Tuning a nanobody against the lipoprotein NlpE

The starting design is a nanobody that lies across two loops of its target, a putative NlpE lipoprotein from Gammaproteobacteria, using all three CDRs and part of its framework. Every structure and binding outcome here comes from computational prediction, with nothing measured.

Target sequence: MKAISRNTLVAAGLLLLTACASDPNPDTNFIRVTERFGGTLPCNDCQGIHTDLILKRSASTGAPAGFYLHETRIDAPGGERVNTSWGQWSHSDGKGSRQQDLYVLHPEVGEQRLYQSDADGKLQPLDARGNPVNNAEGDPVLLNRIASELAAATP

Starting nanobody: DVQLQESGGGSVQAGGSLTLSCTASGLTFRYYVMGWYRQAPGKERELIATIYSNGLTKYKDSVQGRFIITRDNTGDNTKSTVTLQMNRLKPEDTAVYYCNTENLLTGEETWGQGTRVTVSS

The predicted pose of the binder on its target:
Amino acid sequence: MKAISRNTLVAAGLLLLTACASDPNPDTNFIRVTERFGGTLPCNDCQGIHTDLILKRSASTGAPAGFYLHETRIDAPGGERVNTSWGQWSHSDGKGSRQQDLYVLHPEVGEQRLYQSDADGKLQPLDARGNPVNNAEGDPVLLNRIASELAAATP
Amino acid sequence: DVQLQESGGGSVQAGGSLTLSCTASGLTFRYYVMGWYRQAPGKERELIATIYSNGLTKYKDSVQGRFIITRDNTGDNTKSTVTLQMNRLKPEDTAVYYCNTENLLTGEETWGQGTRVTVSS
């Protein structure tokens, strides 16, 4: 095995970089103008809360542009109940040493809702005092991104 | 304003234990957490343990199972005391340990003065 083969392998690594450029346009900047998150959250007086959270952003700036939150309480006393919440939301970019990336919902009616984002882009709900919500086993309860709508950034 | 008073620390042989204590006073905001950072010589300061107001905890992998953060729930409403029990100490645990509070919404922090821990082989 010659040193030339090692240099050829380095050149093959450069070819892998060109294969990674298989994205149609590497200069295209995209904004997630709609993100949808889903999951089932714990419920003290029901089987669970099917949660569907929609976050919207301006296509031109990426700034928060509203939310919709649909919550369905399963097997609750009095039957299944749907609660719909909407309003503005804001994003805190992890300014403290813990670098917590927070999504704060500001409903038109009702209390603030808080979520922290993880490295995979999942959302962990926080309770009214900002504490993480975990299941009975102590594991995080997470909302997964189940859909998104992209728009090319407009200058 | 939030003030922190740390105690504990010192020197111990490997395999030993130490307890650090931190009392925060002037807690007037809703969304606070407390925890411990450490900084070894020549290294960056690192988060090692967090305790939330409801008692939930998070640990850095390197201390998980050896360090225990707890909170005293019997204190004054304007004060919170957290304790870091450090067990099975290793020479690599040698550092200055800093107590910290953070407002989760704003990122505003208060830091203790630091407590030296030395673990000898």

Numbering is sequential along each chain. On one target loop, R98 is surrounded by the binder: E102 forms a salt bridge to it, T50 and N100 hydrogen bond to it, and V33, Y37 and L47 rest against it. Binder E109 hydrogen bonds to the adjacent target S97. The other target loop, A128 to P132, meets CDR1 and CDR2.

L105A, in CDR3, ranks lower than the start. The leucine only grazes target S92, L102, V104 and L114, yet the alanine variant cannot be placed reliably. Even light cover of this mostly hydrophobic patch may matter in the starting pose.

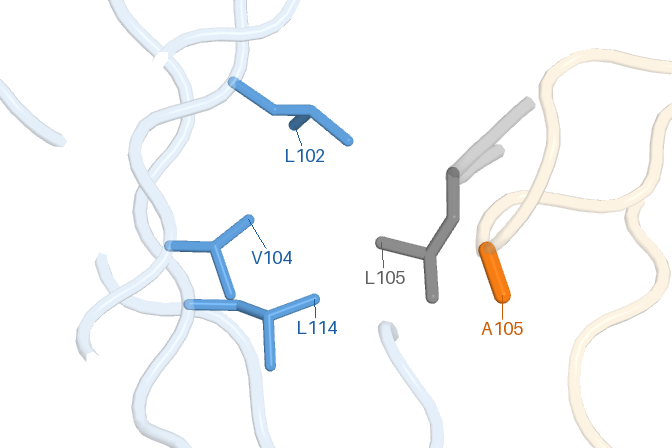
L105A overlaid on the earlier pose near target L102, V104 and L114, with the old side chain gray, the new one orange and target residues blue. These views use one predicted model apiece and draw its polar contacts as dashes; some don't hold up in repeat predictions, and the text doesn't count them.

Y52F/S53A/L105I is predicted to bind worse. In CDR2, Y52 lies against target N131 and P132, and S53 hydrogen bonds to that asparagine. The edits remove both hydroxyls and reshape binder residue 105. Losing the serine's side-chain bond is a plausible cost, but there is no dependable pose to check.

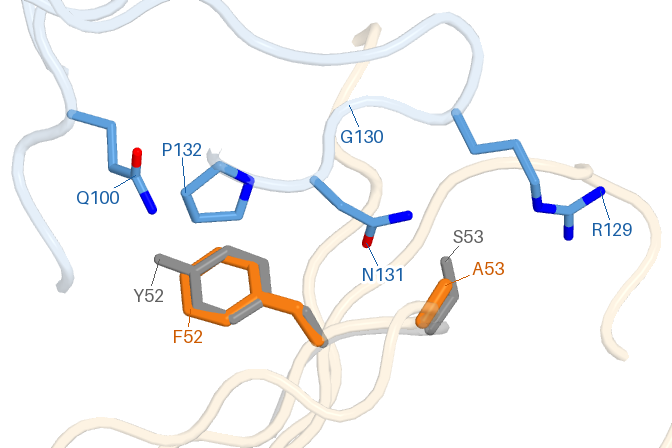
Y52F/S53A overlaid on the earlier pose, beside target G130, N131 and P132.

With M34D/E102W/E109Y, the modelled interface deteriorates. Binder M34 hardly reaches target R98, but the two glutamates hold the target's G96 to R98 stretch. Aromatic rings cannot replace the salt bridge, and aspartate puts charge at a usually buried position. Either could explain why no convincing pose emerges.

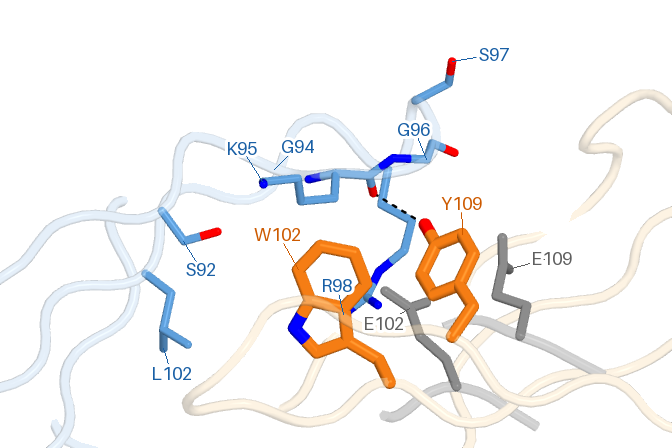
E102W/E109Y with target G96, S97 and R98.

L56F/N100Y/L104A is expected to be a weaker binder. Originally, binder L56 touches target P132, binder N100 bonds to target R98, and binder L104 skims target Q100, L102 and G130. Tyrosine may crowd the arginine, though the variant's placement is too uncertain to tell.

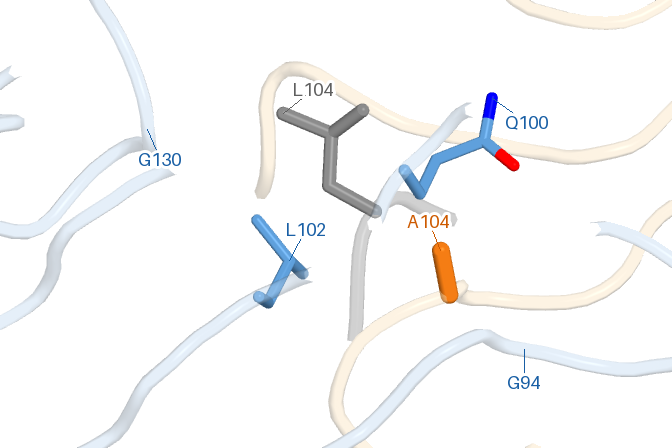
L104A near target Q100, L102 and G130.

Y31L/T50H/L105F is predicted to destabilize the complex, so the start remains the working design. The binder gives up a ring lying on target L114, R129 and G130, loses the threonine bonded to target R98, and gains bulk at 105. No reliable pose results, and these effects cannot be separated.

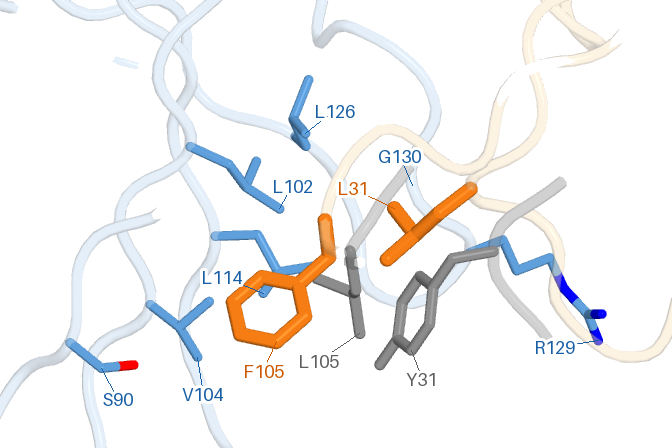
Y31L/L105F among target L102, V104, L114 and R129.

R30N, in CDR1, ranks higher and becomes the working design. The arginine's hydrogen bond to the backbone of target A128 gives way to asparagine packing against target R129. Binder Y31 gains a backbone-to-backbone hydrogen bond with target R129, and binder E102 gains a bond to the backbone of target R98. A short, neutral side chain probably settles beside the target's R129 more easily than another positive charge does.

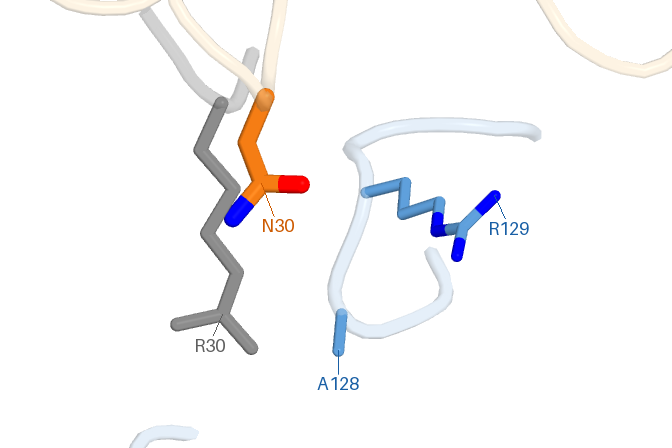
R30N beside target A128 and R129.

On adding Y31F/Y32N/T106D, the modelled interface improves, and all three edits carry forward. Binder F31 keeps the backbone bond to target R129 and the packing on L114 and G130, but trades packing on R129 for target L102. Phenylalanine plausibly suits those leucines better than the more polar tyrosine. Binder residue 32 has no steady contact before or after, and 106 only brushes target K95, though aspartate could add some attraction. No single edit can take the credit.

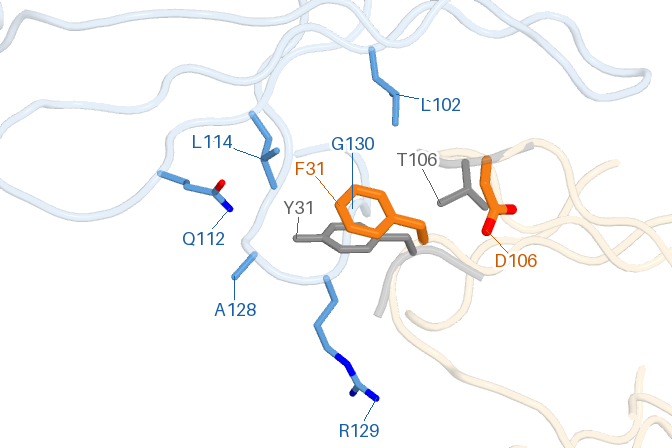
Y31F/T106D, with target L102, L114, R129 and G130.

V33A/N54V/T57K ranks far lower than this working design. The binder shifts: A33 still touches target R98, but residue 54 leaves target N131 for V104. Binder F31 moves onto target S90, H91 and S92, giving up L114, G130 and the bond to R129. The new lysine just reaches target R129, where threonine had no steady contact, so charge repulsion may contribute.

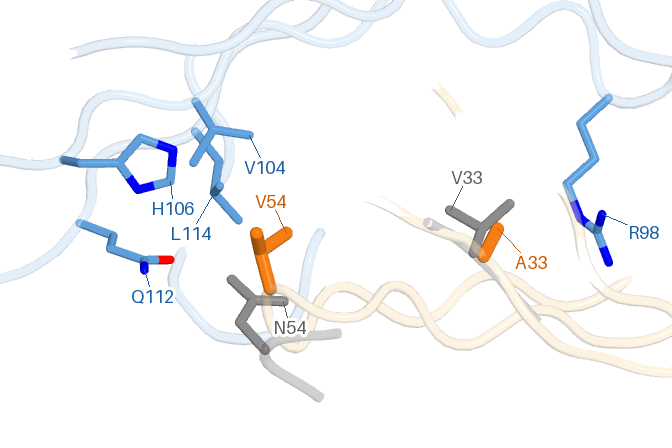
N54V/V33A near target R98, V104 and Q112, with the old binder overlaid on the new pose.

F29D/Y52F/S53T is predicted to bind much worse. Binder F29 had been resting on target R129, whereas aspartate finds no steady partner, and binder F31 now touches that arginine without its backbone bond. In CDR2, F52 keeps only target P132, while T53 still bonds to target N131. A loosened CDR1 is one reasonable explanation.

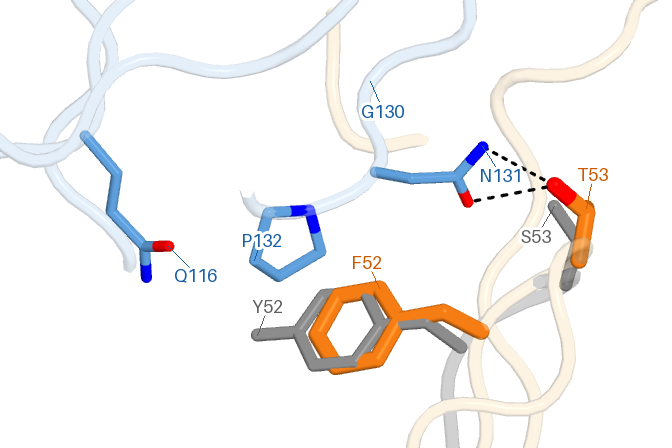
Y52F/S53T beside target N131 and P132.

V33A/N54V/N103D ranks lower. The pose shifts again, with binder F31 leaving target L114, R129 and G130 for S90 to S92. Binder A33 stays on target R98, while V54 exchanges target N131 for packing on V104 and a backbone hydrogen bond to Q112. Binder residue 103 has no steady contact in either form, so the contacts do not clearly explain the drop.

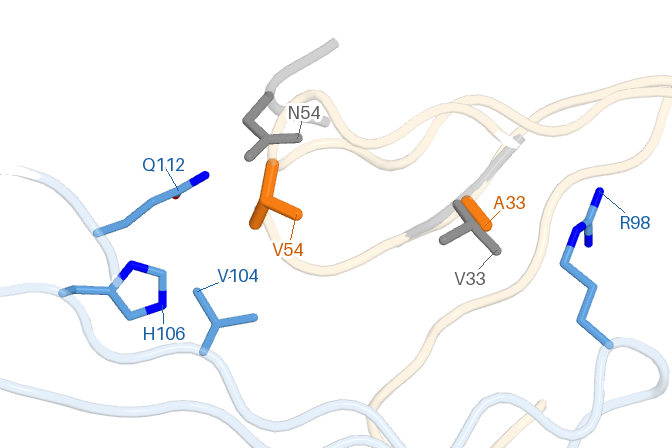
N54V/V33A with target R98, V104, H106 and Q112, the old binder superimposed on the new pose.

F29D/Y52F/E102Y is predicted to destabilize the complex severely. Besides altering binder residues that lie on target R129, N131 and P132, it removes the glutamate that holds both the charge and the backbone of target R98. No trustworthy pose remains. The lost salt bridge is a suspect, although the other two edits have also fared badly with it intact.

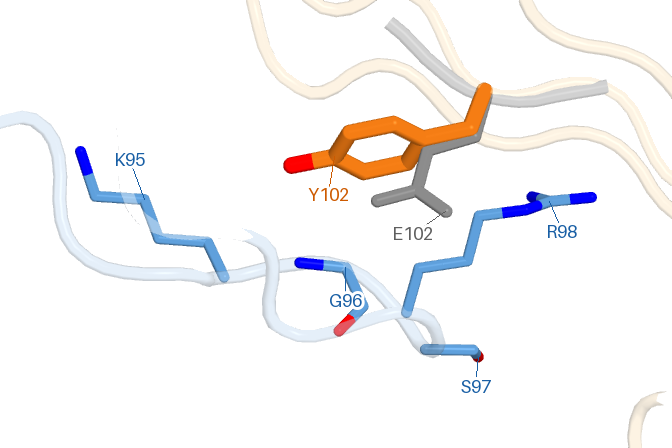
E102Y overlaid on the earlier pose, beside target G96, S97 and R98.

Y52F/N54D/L104Y is expected to be a much weaker binder. Both CDR2 edits affect residues touching target N131, and binder L104 sits at the fringe of target R98, Q100 and L102. A new charge or a bulky ring could be hard to accommodate there, but without a credible pose that is conjecture.

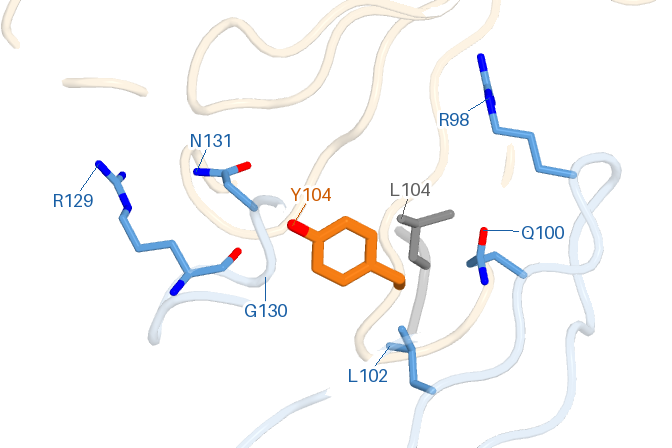
L104Y overlaid on the earlier pose, near target R98, Q100 and L102.

V33A/N54V/L105A is predicted to bind better and becomes the working design. The shift recurs: binder A33 stays on target R98, V54 leaves target N131 to pack on V104 and bond through its backbone to Q112, and binder F31 moves from target L114, R129 and G130 onto the S90 to S92 strand. Binder L105 had a backbone bond to target S92 and packed against L102, while alanine merely grazes target H91.

All three variants with V33A/N54V shift, so the pair probably drives the move, with valine suiting the hydrophobic target V104. The outcome then depends on the accompanying edit. L105A alone hurt the starting design, but a small side chain may leave useful room in this pose.

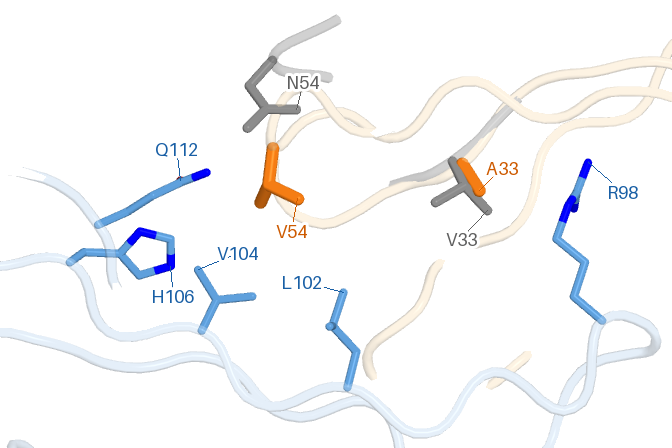
N54V/V33A among target R98, L102, V104 and Q112, with the old binder overlaid on the new pose.

With A33V/V54N/D106T, the modelled interface deteriorates. These reversions move the binder back: N54 returns to target N131, F29 and N30 to target R129, and F31 leaves the S90 to S92 strand for target L114. Binder V33 still meets target R98, and T106 loses the faint contact with target K95. This supports the link between binder positions 33 and 54 and the pose, though the lost charge may share in the cost.

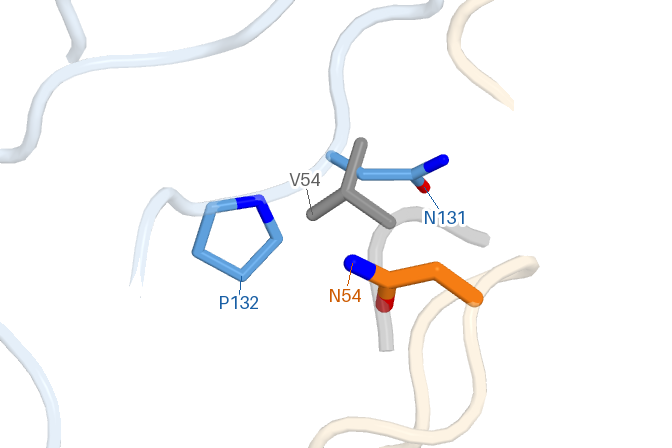
V54N beside target N131 and P132, with the old binder overlaid on the new pose.

Y52K ranks far lower. In the working design, the tyrosine both hydrogen bonds to target Q100 and packs against it, and with lysine no reliable pose is found. A flexible cation probably cannot reproduce that fit, and it may be repelled by the nearby target R98.

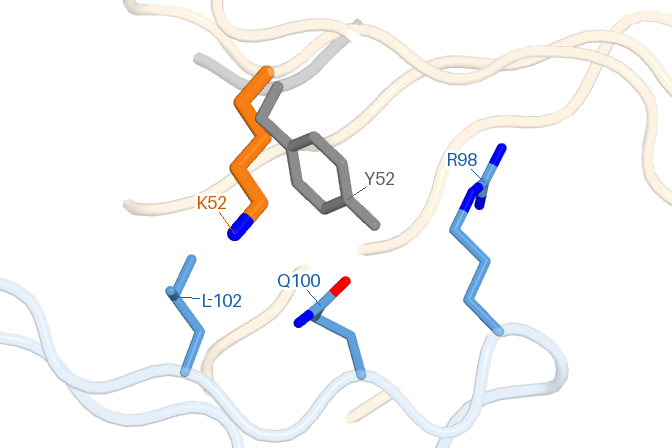
Y52K overlaid on the earlier pose, near target R98, Q100 and L102.

The best design overall carries R30N/Y31F/Y32N/V33A/N54V/L105A/T106D. It ranks far higher than the start, although its interface is predicted with only moderate confidence.

Final nanobody: DVQLQESGGGSVQAGGSLTLSCTASGLTFNFNAMGWYRQAPGKERELIATIYSVGLTKYKDSVQGRFIITRDNTGDNTKSTVTLQMNRLKPEDTAVYYCNTENLADGEETWGQGTRVTVSS

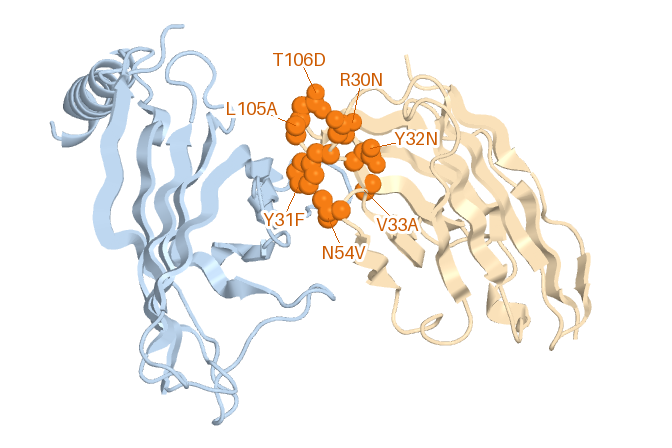
The whole final complex, with the target pale blue, the binder pale orange and side chains that differ from the start as orange spheres.

The predictions favor a binder that surrounds target R98, with an acid at binder 102, compact hydrogen bonders at 50 and 100, and packing from A33 and Y37. Binder E109 and Y37 hold the neighboring target S97. Target Q100 takes hydrogen bonds from binder Y52 and K58, and the backbone of binder L104 bonds to target S92.

On the target's strands, the predictions favor nonpolar side chains: binder F31 over target S90 to S92, L102 and V104, binder V54 on target V104, and binder L56 on target L114. Alanine at binder 105 is favored only alongside A33 and V54. The predictions argue most directly against lysine at binder 52 and, in the starting pose, arginine at 30. Rings at binder 50, 100, 102, 104 or 109, aspartate at 29 and phenylalanine at 52 also look best avoided, though each was seen only together with other edits.